User: The target is the protease inhibitor Inh from Jannaschia: MRALTLALMLLAAPALAEETPLSPDELLDLLVGTTAVFTSEPGGARVGIEYFPSRTRSFWQRTGGRCVNGDMTIEDEFLCFRYEDQPDVAHCWAPFTEDGGLFVRSAQSGQVQRVRPAGGVPFDCVDGLTS

The starting antibody Fv, numbered sequentially along its heavy (HC) and light (LC) chains, is: VH: EVQLQQFGAELVKPGASVKISCKASGYTFTRYFMDWVKQSHGKSLEWIGDILPGLGNIVYNQKFKGKATLTVDKSSSTAYMELRSLTSEDTAIYYCARRGSNGPEHWGQGTSVTVSS VL: DIVMTQSPSSLSVSAGEKVTMSCKSSQSLFDDFYGIEQFAWYQQKPGQPPKLLISGASYRESGVPDRFTGSGSGTDFTLTISSVQAEDLAVYYCQNTSEGSRTFGAGTKLELK

Modelled complex:
């Protein structure tokens, strides 16, 4: 008679909201060749849009900002970005999935952003990148 | 389930050092900041500093530079804070907390440090 | 350093009443890079560690009752409890969660009559 009570409790609690770590290489496998929108968590405010032409280069436009070139490196479990407007600052991110969503956690602050396909969102940086 | 285990009490003499541990479980230790927070009796909370175990980067509150030293042992998923040159002003509860998106979200039970002459 | 000023220092109310408490920062806490208010509310019951209630100024953490509402932006932030219950007896702290500062307010103690 004890097993029925335990099974009911297990169904209620642990199956939701578990983070599954991704490696930086797994993140790049998803992003290279695409443009992605980054939104803040919580709240969903748009942070910016980034295009990933290769595993080492990106083009970033924060909301209300200009386009900047980015260089990407892998540092242990983190994908690190250095942008031309602040080349001495590394923005490093630990990628993960949760409930079918793609996310990154900042190695500078712990802030989480959601990563989504851009899908028709205006992004001026791409027009100059087809050479 | 995220858990942060701290031991409850340390009684120490002025001028000594103490090293407080915080053993983490239930999450990927290397990917989250660990914050350290001081609470003196009847007083507010003070942020001491943070450490990201995966990169080893540390930030201290300027007030605690030279007083506190933050370290981690990745193999045991344990964070440490050493307090040196203890005085009665260091008597407090010291918390470790795992940082969420916008601040410390999972807290240890705290270690009470008492410095008595 | 960013100074966080809470008011009032204490409140004494009857169960079921609405309470409002304030936290003001010496600088704006909106972060353009992350797109969020770097501000949090914590509840600390006697003999317990602090518990995160509200992050990003207005976003309730999982398991926090909807009687708790965070609001405000920039420098002026408010925590409202719409109908106080006995288990809400605590000290409430605000925190600047910006990089390198992370300062707490002095707290607002909530007591029931």
């Amino acid at each position: 008679m004890r097993a029925l009570t335990l099974a009911l409790m297990l169904l209620a609690a642990p199956a939701l909201a578990e983070e599954t770590p991704l490696s930086p290489d797994e993140l790049l496998d998803l992003l290279v060749g695409t443009t992605a929108v980054f939104t803040s968590e919580p709240g969903g405010a748009r942070v910016g849009i980034e295009y990933f032409p290769s595993r080492t280069r990106s083009f970033w436009q924060r909301t209300g900002g200009r386009c900047v070139n980015g260089d990407m490196t892998i540092e242990d479990e983190f994908l690190c970005f250095r942008y031309e407007d602040q080349p001495d600052v590394a923005h490093c991110w630990a990628p993960f999935t949760e409930d079918g969503g793609l996310f990154v956690r900042s190695a500078q602050s712990g802030q989480v952003q959601r990563v989504r396909p851009a899908g028709g969102v205006p992004f001026d940086c791409v027009d100059g990148l087809t050479s | 389930e995220v858990q942060l285990q701290q031991f409850g009490a340390e009684l120490v003499k002025p001028g000594a050092s103490v090293k407080i541990s915080c053993k983490a479980s239930g999450y990927t230790f290397t990917r989250y900041f660990m914050d350290w927070v001081k609470q003196s009796h009847g007083k507010s909370l003070e942020w001491i500093g943070d450490i990201l175990p995966g990169l080893g980067n540390i930030v201290y509150n300027q007030k605690f530079k030279g007083k506190a030293t933050l370290t981690v042992d990745k193999s045991s998923s344990t964070a440490y804070m050493e307090l040196r040159s203890l005085t009665s002003e260091d008597t407090a509860i010291y918390y470790c907390a795992r940082r969420g998106s916008n601040g410390p979200e999972h807290w240890g039970q705290g270690t009470s440090v008492t410095v008595s002459s | 350093d960013i100074v966080m000023t809470q008011s009032p220092s204490s409140l004494s109310v009857s169960a079921g009443e609405k309470v409002t408490m304030s936290c003001k920062s010496s600088q704006s806490l909106f972060d353009d890079f992350y797109g969020i208010e770097q501000f949090a509310w914590y509840q600390q019951k006697p003999g317990q560690p602090p518990k995160l209630l509200i992050s990003g100024a207005s976003y309730r953490e999982s398991g926090v009752p909807d009687r708790f509402t965070g609001s405000g932006s920039g420098t002026d932030f408010t925590l409202t409890i719409s109908s106080v219950q006995a288990e809400d007896l605590a000290v409430y702290y605000c925190q600047n969660t910006s990089e390198g500062s992370r300062t707490f307010g002095a707290g607002t103690k909530l007591e029931l009559k």

Advisor: All structures and outcomes here are computed predictions, untested by experiment.

User: How would binding shift if the binder took on HC Asn102Asp?

Advisor: It is predicted to weaken, so the starting design remains the incumbent. HC Asn102 only grazes target Pro42 and Gln111, and aspartate makes no lasting contact. So little is lost that the cause is unclear, though a negative charge may be unwelcome near target Glu41.

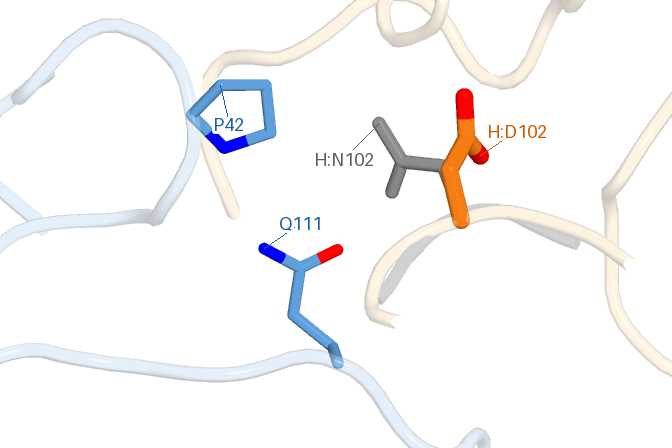
HC Asn102Asp beside target Pro42 and Gln111, with the old side chain gray, the new one orange and target residues blue. Throughout, dashed lines are the polar contacts of just the one model drawn; some don't hold up in repeat predictions, and the text doesn't count them.

User: Do HC Ser101Arg and LC Tyr59Lys together leave the target bound more firmly than the incumbent does?

Advisor: No, far less firmly, by prediction. HC Ser101 hydrogen-bonds to target Gln111 and the backbone of Glu41 and Val112, while LC Tyr59 rests against target Pro42 and Gly43. The variant cannot be placed reliably on the target. Long, charged side chains may suit neither site, but their effects cannot be separated.

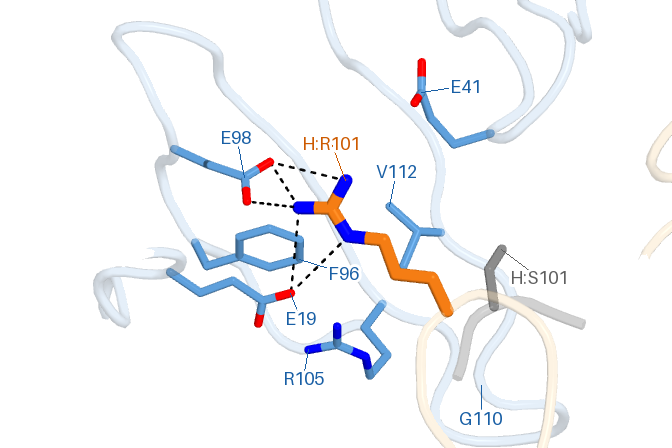
HC Ser101Arg, with target residues including Glu41, Arg105 and Val112.

User: Could you check whether HC Arg31His with HC Asn102His gives the target a stronger partner?

Advisor: No, a much weaker one is predicted. HC Arg31 forms a salt bridge with target Glu77, hydrogen-bonds to the backbone of Leu22 and Pro95, and packs against Pro21, Glu77 and Ala94. Histidine keeps only a hydrogen bond to Glu77 and packing with Glu77 and Ala94. HC His102 adds hydrogen bonds to target Gln111 and the Glu41 backbone, yet the pair still loses, plausibly through the missing arginine.

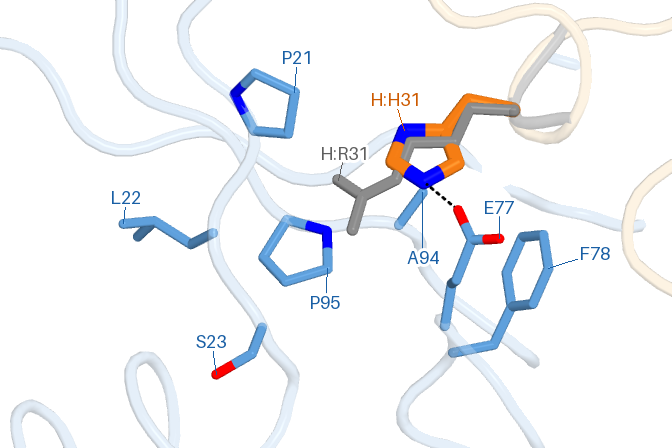
HC Arg31His, with target residues including Pro21, Leu22, Glu77 and Pro95.

User: Does the HC Asn102Gly variant bind less or more avidly than the incumbent?

Advisor: More avidly, by prediction, and it becomes the incumbent. Glycine has no lasting target contact itself. Elsewhere, HC Leu55 gains packing with target Cys92, LC Gln38 hydrogen-bonds to target Gln111, and LC Phe33 trades target His91 for Val47. Glycine's small size and flexibility may let the surrounding loops settle better than asparagine or aspartate allows.

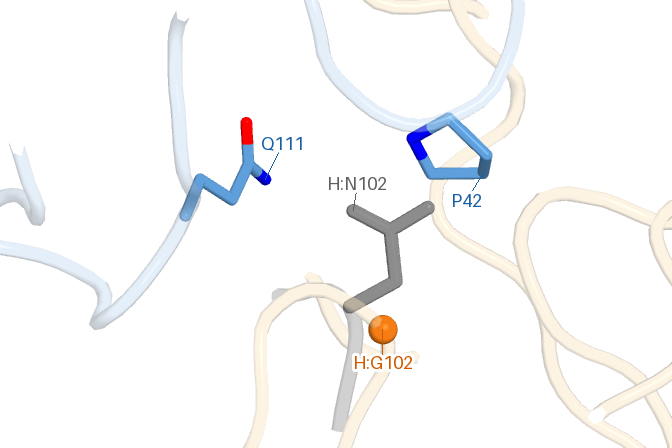
HC Asn102Gly beside target Pro42 and Gln111.

User: What would happen to binding with HC Leu52Asn?

Advisor: It would likely weaken sharply. HC Leu52 lies against target Phe78 and Ala107, and with asparagine no dependable binding arrangement emerges. The two side chains are similar in size, which suggests that this nonpolar patch needs a hydrophobic partner.

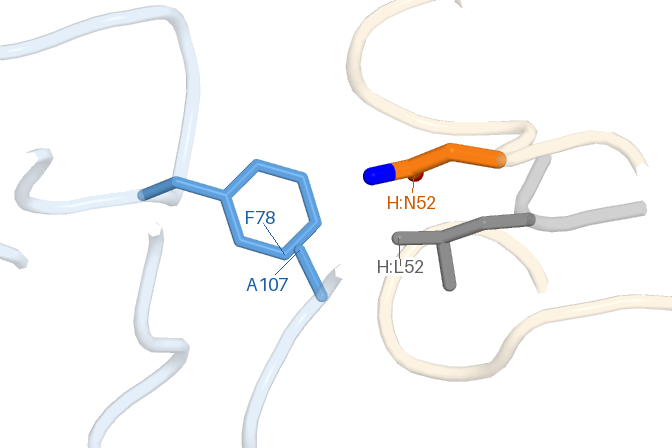
HC Leu52Asn beside target Phe78 and Ala107.

User: Does HC Arg31Gly leave the target held more firmly than the incumbent does?

Advisor: No, it is expected to be held far less firmly. Glycine removes the side chain that pairs with target Glu77 and reaches the backbone of Leu22 and Pro95, and the complex cannot be modelled with confidence. This single substitution points to HC Arg31 as an anchor.

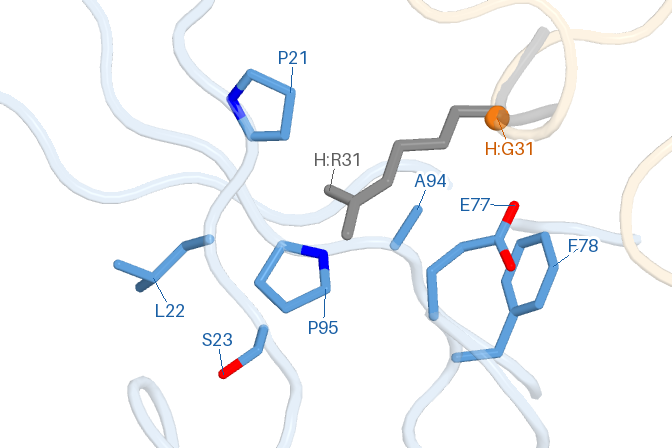
HC Arg31Gly, with target residues including Leu22, Glu77 and Pro95.

User: Would HC Tyr32Leu with HC Asn57Ser give the target a stronger partner?

Advisor: No, a far weaker one in the predictions. HC Tyr32 hydrogen-bonds to target Glu19 and Arg105 and packs against Arg105; leucine, lacking a hydroxyl, keeps only the packing. HC Asn57 hydrogen-bonds to the backbone of target Ala107, which the shorter serine fails to do. The contacts gained earlier with target Cys92 and Gln111 also go. Either substitution could be responsible.

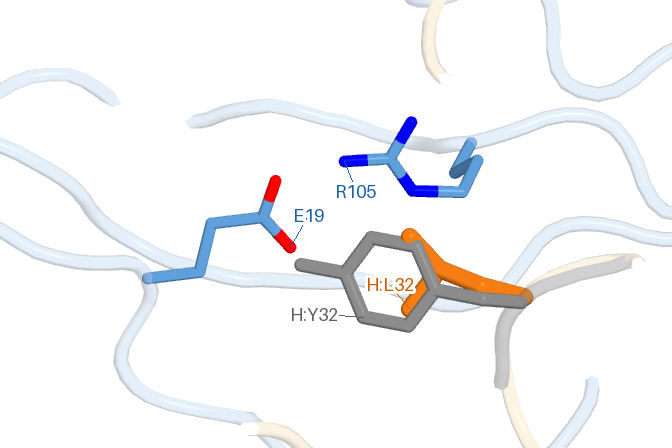
HC Tyr32Leu beside target Glu19 and Arg105.

User: Is HC Tyr32Glu a less or more avid binder than the incumbent?

Advisor: Much less avid, as modelled. Glutamate still packs against target Arg105, but loses tyrosine's hydrogen bonds and brings a negative charge close to target Glu19. Packing with target Cys92 and Val47 also disappears. A site flanked by opposite charges seems best served by a neutral group that can both donate and accept hydrogen bonds.

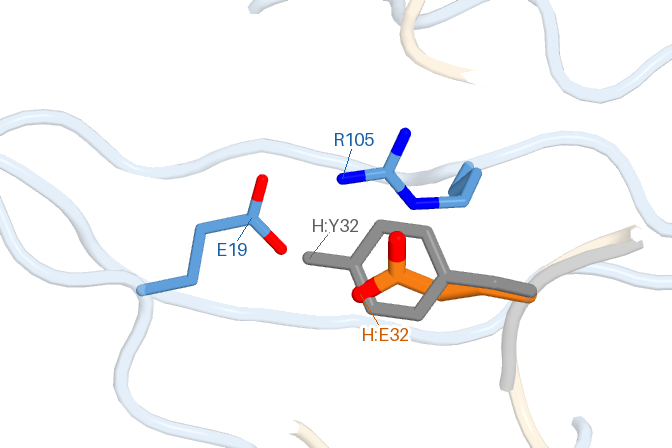
HC Tyr32Glu beside target Glu19 and Arg105.

User: How would binding shift with HC Gly100Tyr?

Advisor: It would probably weaken greatly. HC Gly100 only brushes target Arg105 and Gly110. Tyrosine hydrogen-bonds to target Glu98, packs against Val112 and bonds to Arg105 through its own backbone. Other contacts rearrange, with gains as well as losses: notably, HC Tyr32 loses its hydrogen bond to target Arg105. The added bulk may disturb the fit by more than its new contacts repay.

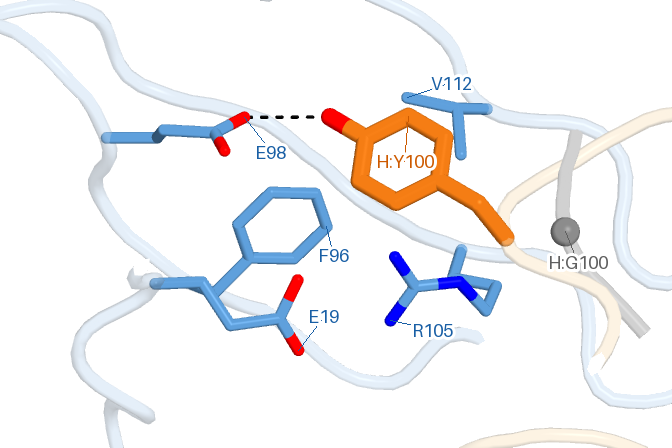
HC Gly100Tyr, with target residues including Glu98, Arg105 and Val112.

User: Do HC Leu52Asn and LC Tyr34Trp together hold the target more firmly than the incumbent?

Advisor: No, the predicted hold is far weaker. In the incumbent, LC Tyr34 packs against target Gln111 and bonds to Ser40 through its own backbone, while HC Leu52 covers target Phe78 and Ala107. The variant has no reliable placement. HC Leu52Asn has that effect alone, so this round says little about the tryptophan.

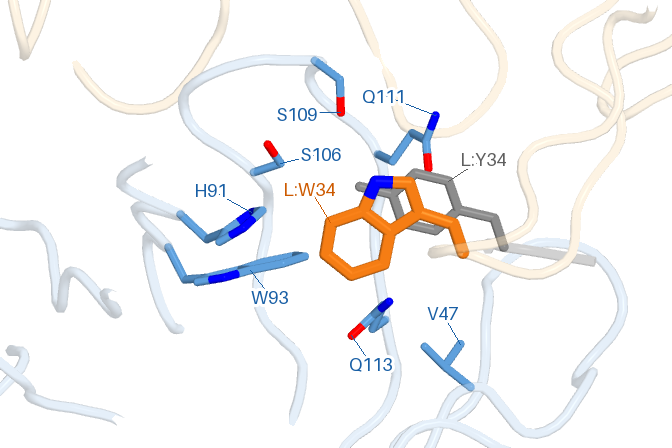
LC Tyr34Trp, with target residues including Ser106, Ser109 and Gln111.

User: Could you check whether HC Asn57Trp makes a stronger partner for the target?

Advisor: No, a much weaker one is expected. The hydrogen bond from HC Asn57 to the backbone of target Ala107 gives way to a complex too uncertain to interpret. A compact amide probably fits beside this target loop in a way that a bulky indole cannot.

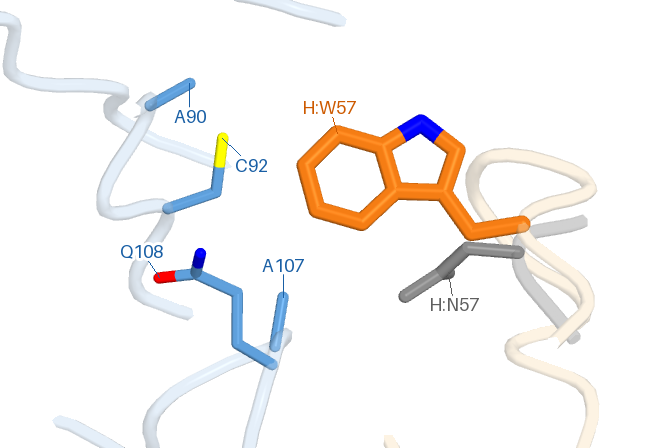
HC Asn57Trp, with target residues including Ala107 and Gln108.

User: Does the HC Arg31Gln variant bind less or more avidly?

Advisor: Far less avidly, by prediction. Like histidine, glutamine hydrogen-bonds to target Glu77 and packs against Glu77 and Ala94. It lacks the salt bridge, the Pro21 packing and the bonds to the Leu22 and Pro95 backbone, and packing with target Cys92 and Val47 goes too. Polarity apparently cannot replace arginine's charge and reach.

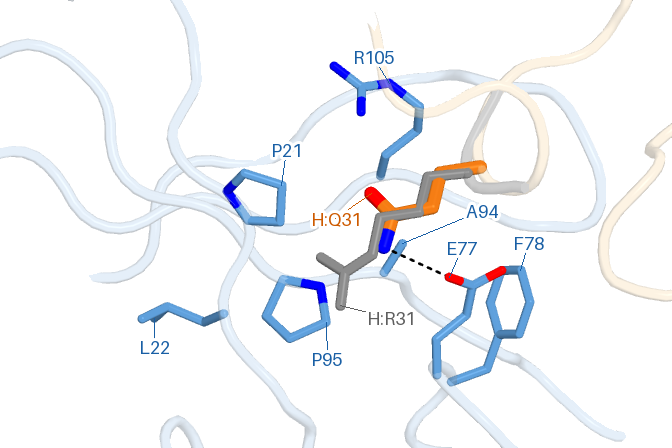
HC Arg31Gln, with target residues including Leu22, Glu77, Ala94 and Pro95.

User: How would binding respond to HC Tyr32Trp with HC Gly100Ile?

Advisor: It would likely fall steeply. HC Tyr32 bonds to target Glu19 and Arg105, and HC Gly100 sits at the edge of that same arginine. With both enlarged, no trustworthy arrangement emerges. Crowding around target Arg105 is plausible, although neither substitution is tested alone.

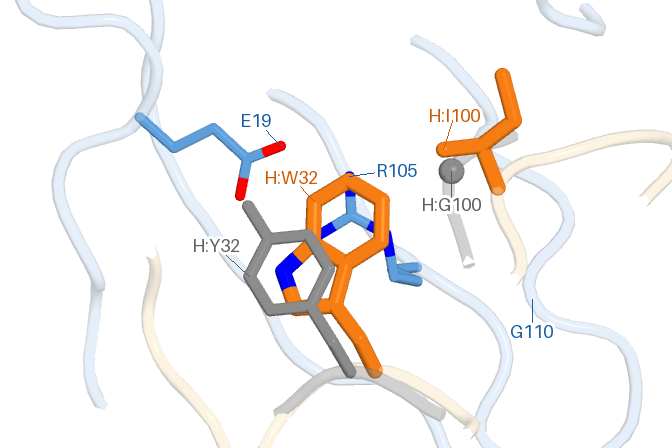
HC Tyr32Trp and HC Gly100Ile beside target Glu19, Arg105 and Gly110.

User: Does LC Tyr59Leu leave the target bound more firmly?

Advisor: No, far less firmly in the model. Leucine packs against target Pro42 and Gly43 just as tyrosine does. Elsewhere, contacts with target Arg62 and His91 appear, those with Cys92 and Val47 vanish, and Gln111 exchanges a hydrogen bond for packing. These changes do not clearly explain so large a drop, though a flat ring may cover the proline and glycine better.

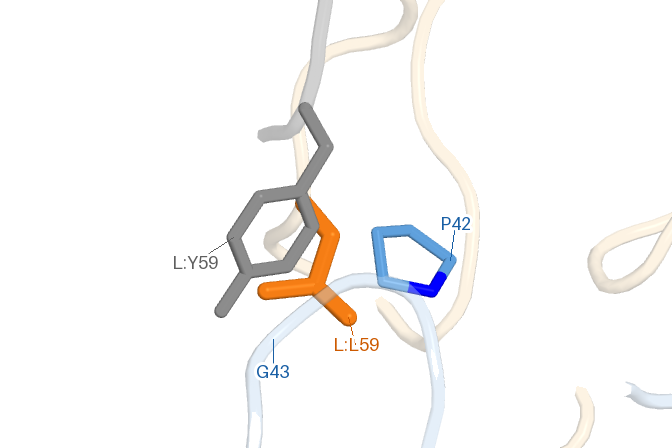
LC Tyr59Leu beside target Pro42 and Gly43.

User: Would HC Thr28Phe with HC Arg31Met give the target a stronger partner?

Advisor: No, a far weaker one is predicted. HC Thr28 hardly reaches target Pro21 and Glu77, whereas phenylalanine packs against Pro21. Methionine preserves arginine's packing with target Pro21, Glu77 and Ala94, but none of its polar bonds. Despite some added LC contacts, the result matches the other HC Arg31 replacements, suggesting that packing is insufficient there. The phenylalanine's own effect is unknown.

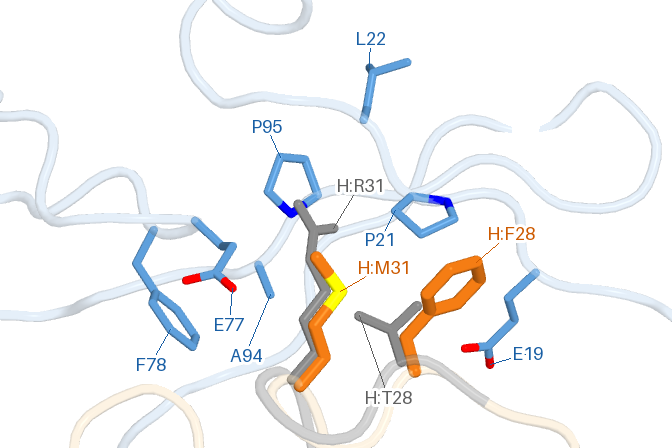
HC Arg31Met and HC Thr28Phe, with target residues including Pro21, Glu77 and Ala94.

User: Does the variant with LC Gly35Val and LC Ile36Val bind less or more avidly than the incumbent?

Advisor: More avidly, by prediction, so both substitutions join HC Asn102Gly in the incumbent. LC Gly35 only skims target Ala45, but valine packs against Ala45 and Val47 and bonds to Ser40 through its own backbone. It takes over the Val47 and Ser40 contacts from LC Phe33 and Tyr34. LC Phe33 returns to target His91, and backbone bonds form from LC Asp32 to target Arg62 and from HC Ser101 to target Gln111.

LC Val36, like isoleucine, merely grazes target Pro42 and Gln111. Covering the small hydrophobic patch is a plausible source of the gain, but neither valine is tested separately.

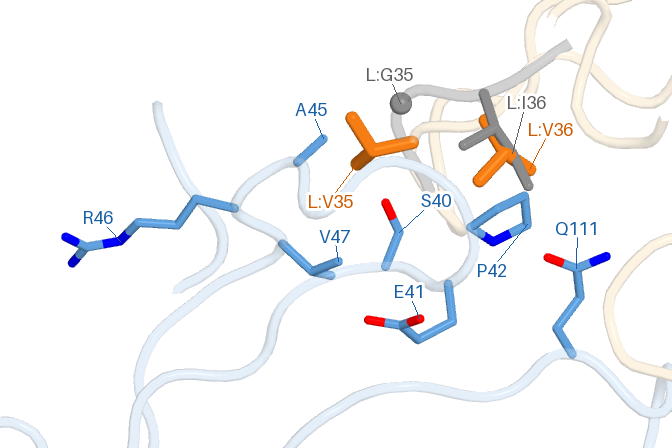
LC Gly35Val and LC Ile36Val, with target residues including Ser40, Pro42, Ala45 and Val47.

User: How would binding shift if the binder took on HC Leu55Tyr?

Advisor: It would probably stay about the same, so the incumbent stands. HC Leu55 packs against target Phe78, and tyrosine extends that packing to Cys92 and Ala107. The site seems to accommodate a larger side chain without rewarding it.

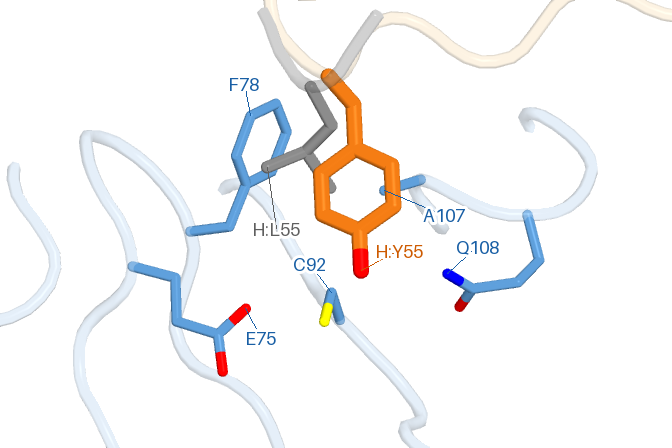
HC Leu55Tyr, with target residues including Phe78, Cys92 and Ala107.

User: Which design comes out best overall?

Advisor: The one carrying HC Asn102Gly, LC Gly35Val and LC Ile36Val. It is predicted to bind far better than the start, with a confidently modelled interface. Its sequence is: VH: EVQLQQFGAELVKPGASVKISCKASGYTFTRYFMDWVKQSHGKSLEWIGDILPGLGNIVYNQKFKGKATLTVDKSSSTAYMELRSLTSEDTAIYYCARRGSGGPEHWGQGTSVTVSS VL: DIVMTQSPSSLSVSAGEKVTMSCKSSQSLFDDFYVVEQFAWYQQKPGQPPKLLISGASYRESGVPDRFTGSGSGTDFTLTISSVQAEDLAVYYCQNTSEGSRTFGAGTKLELK

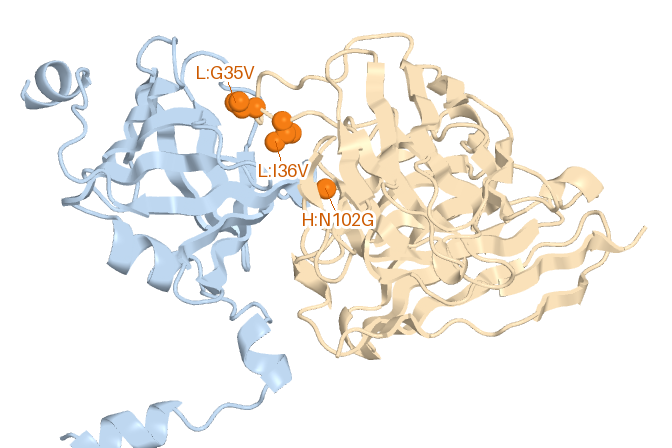
The final complex, with the target pale blue, the binder pale orange and side chains that differ from the start as orange spheres.

User: What does this target want from a binder?

Advisor: The predictions favor arginine at HC 31, pairing with target Glu77 and reaching the nearby backbone, and tyrosine at HC 32, bridging target Glu19 and Arg105. They favor hydrophobic leucine at HC 52 against target Phe78 and Ala107, compact asparagine at HC 57 for the Ala107 backbone, and aromatic tyrosine at LC 59 over target Pro42 and Gly43. HC 55 accepts leucine or tyrosine.

In the third HC binding loop, they favor small residues: glycine at 100 and 102 around the hydrogen-bonding Ser101, which is only ever changed in a pair. They also favor valines at LC 35 and 36 together, with the first covering target Ala45 and Val47.

They disfavor replacing HC Arg31, acidic residues at HC 32 or 102, a polar residue at HC 52, and bulk at HC 57 or 100. Extra contacts alone do not ensure better predicted binding, especially when existing polar bonds are lost.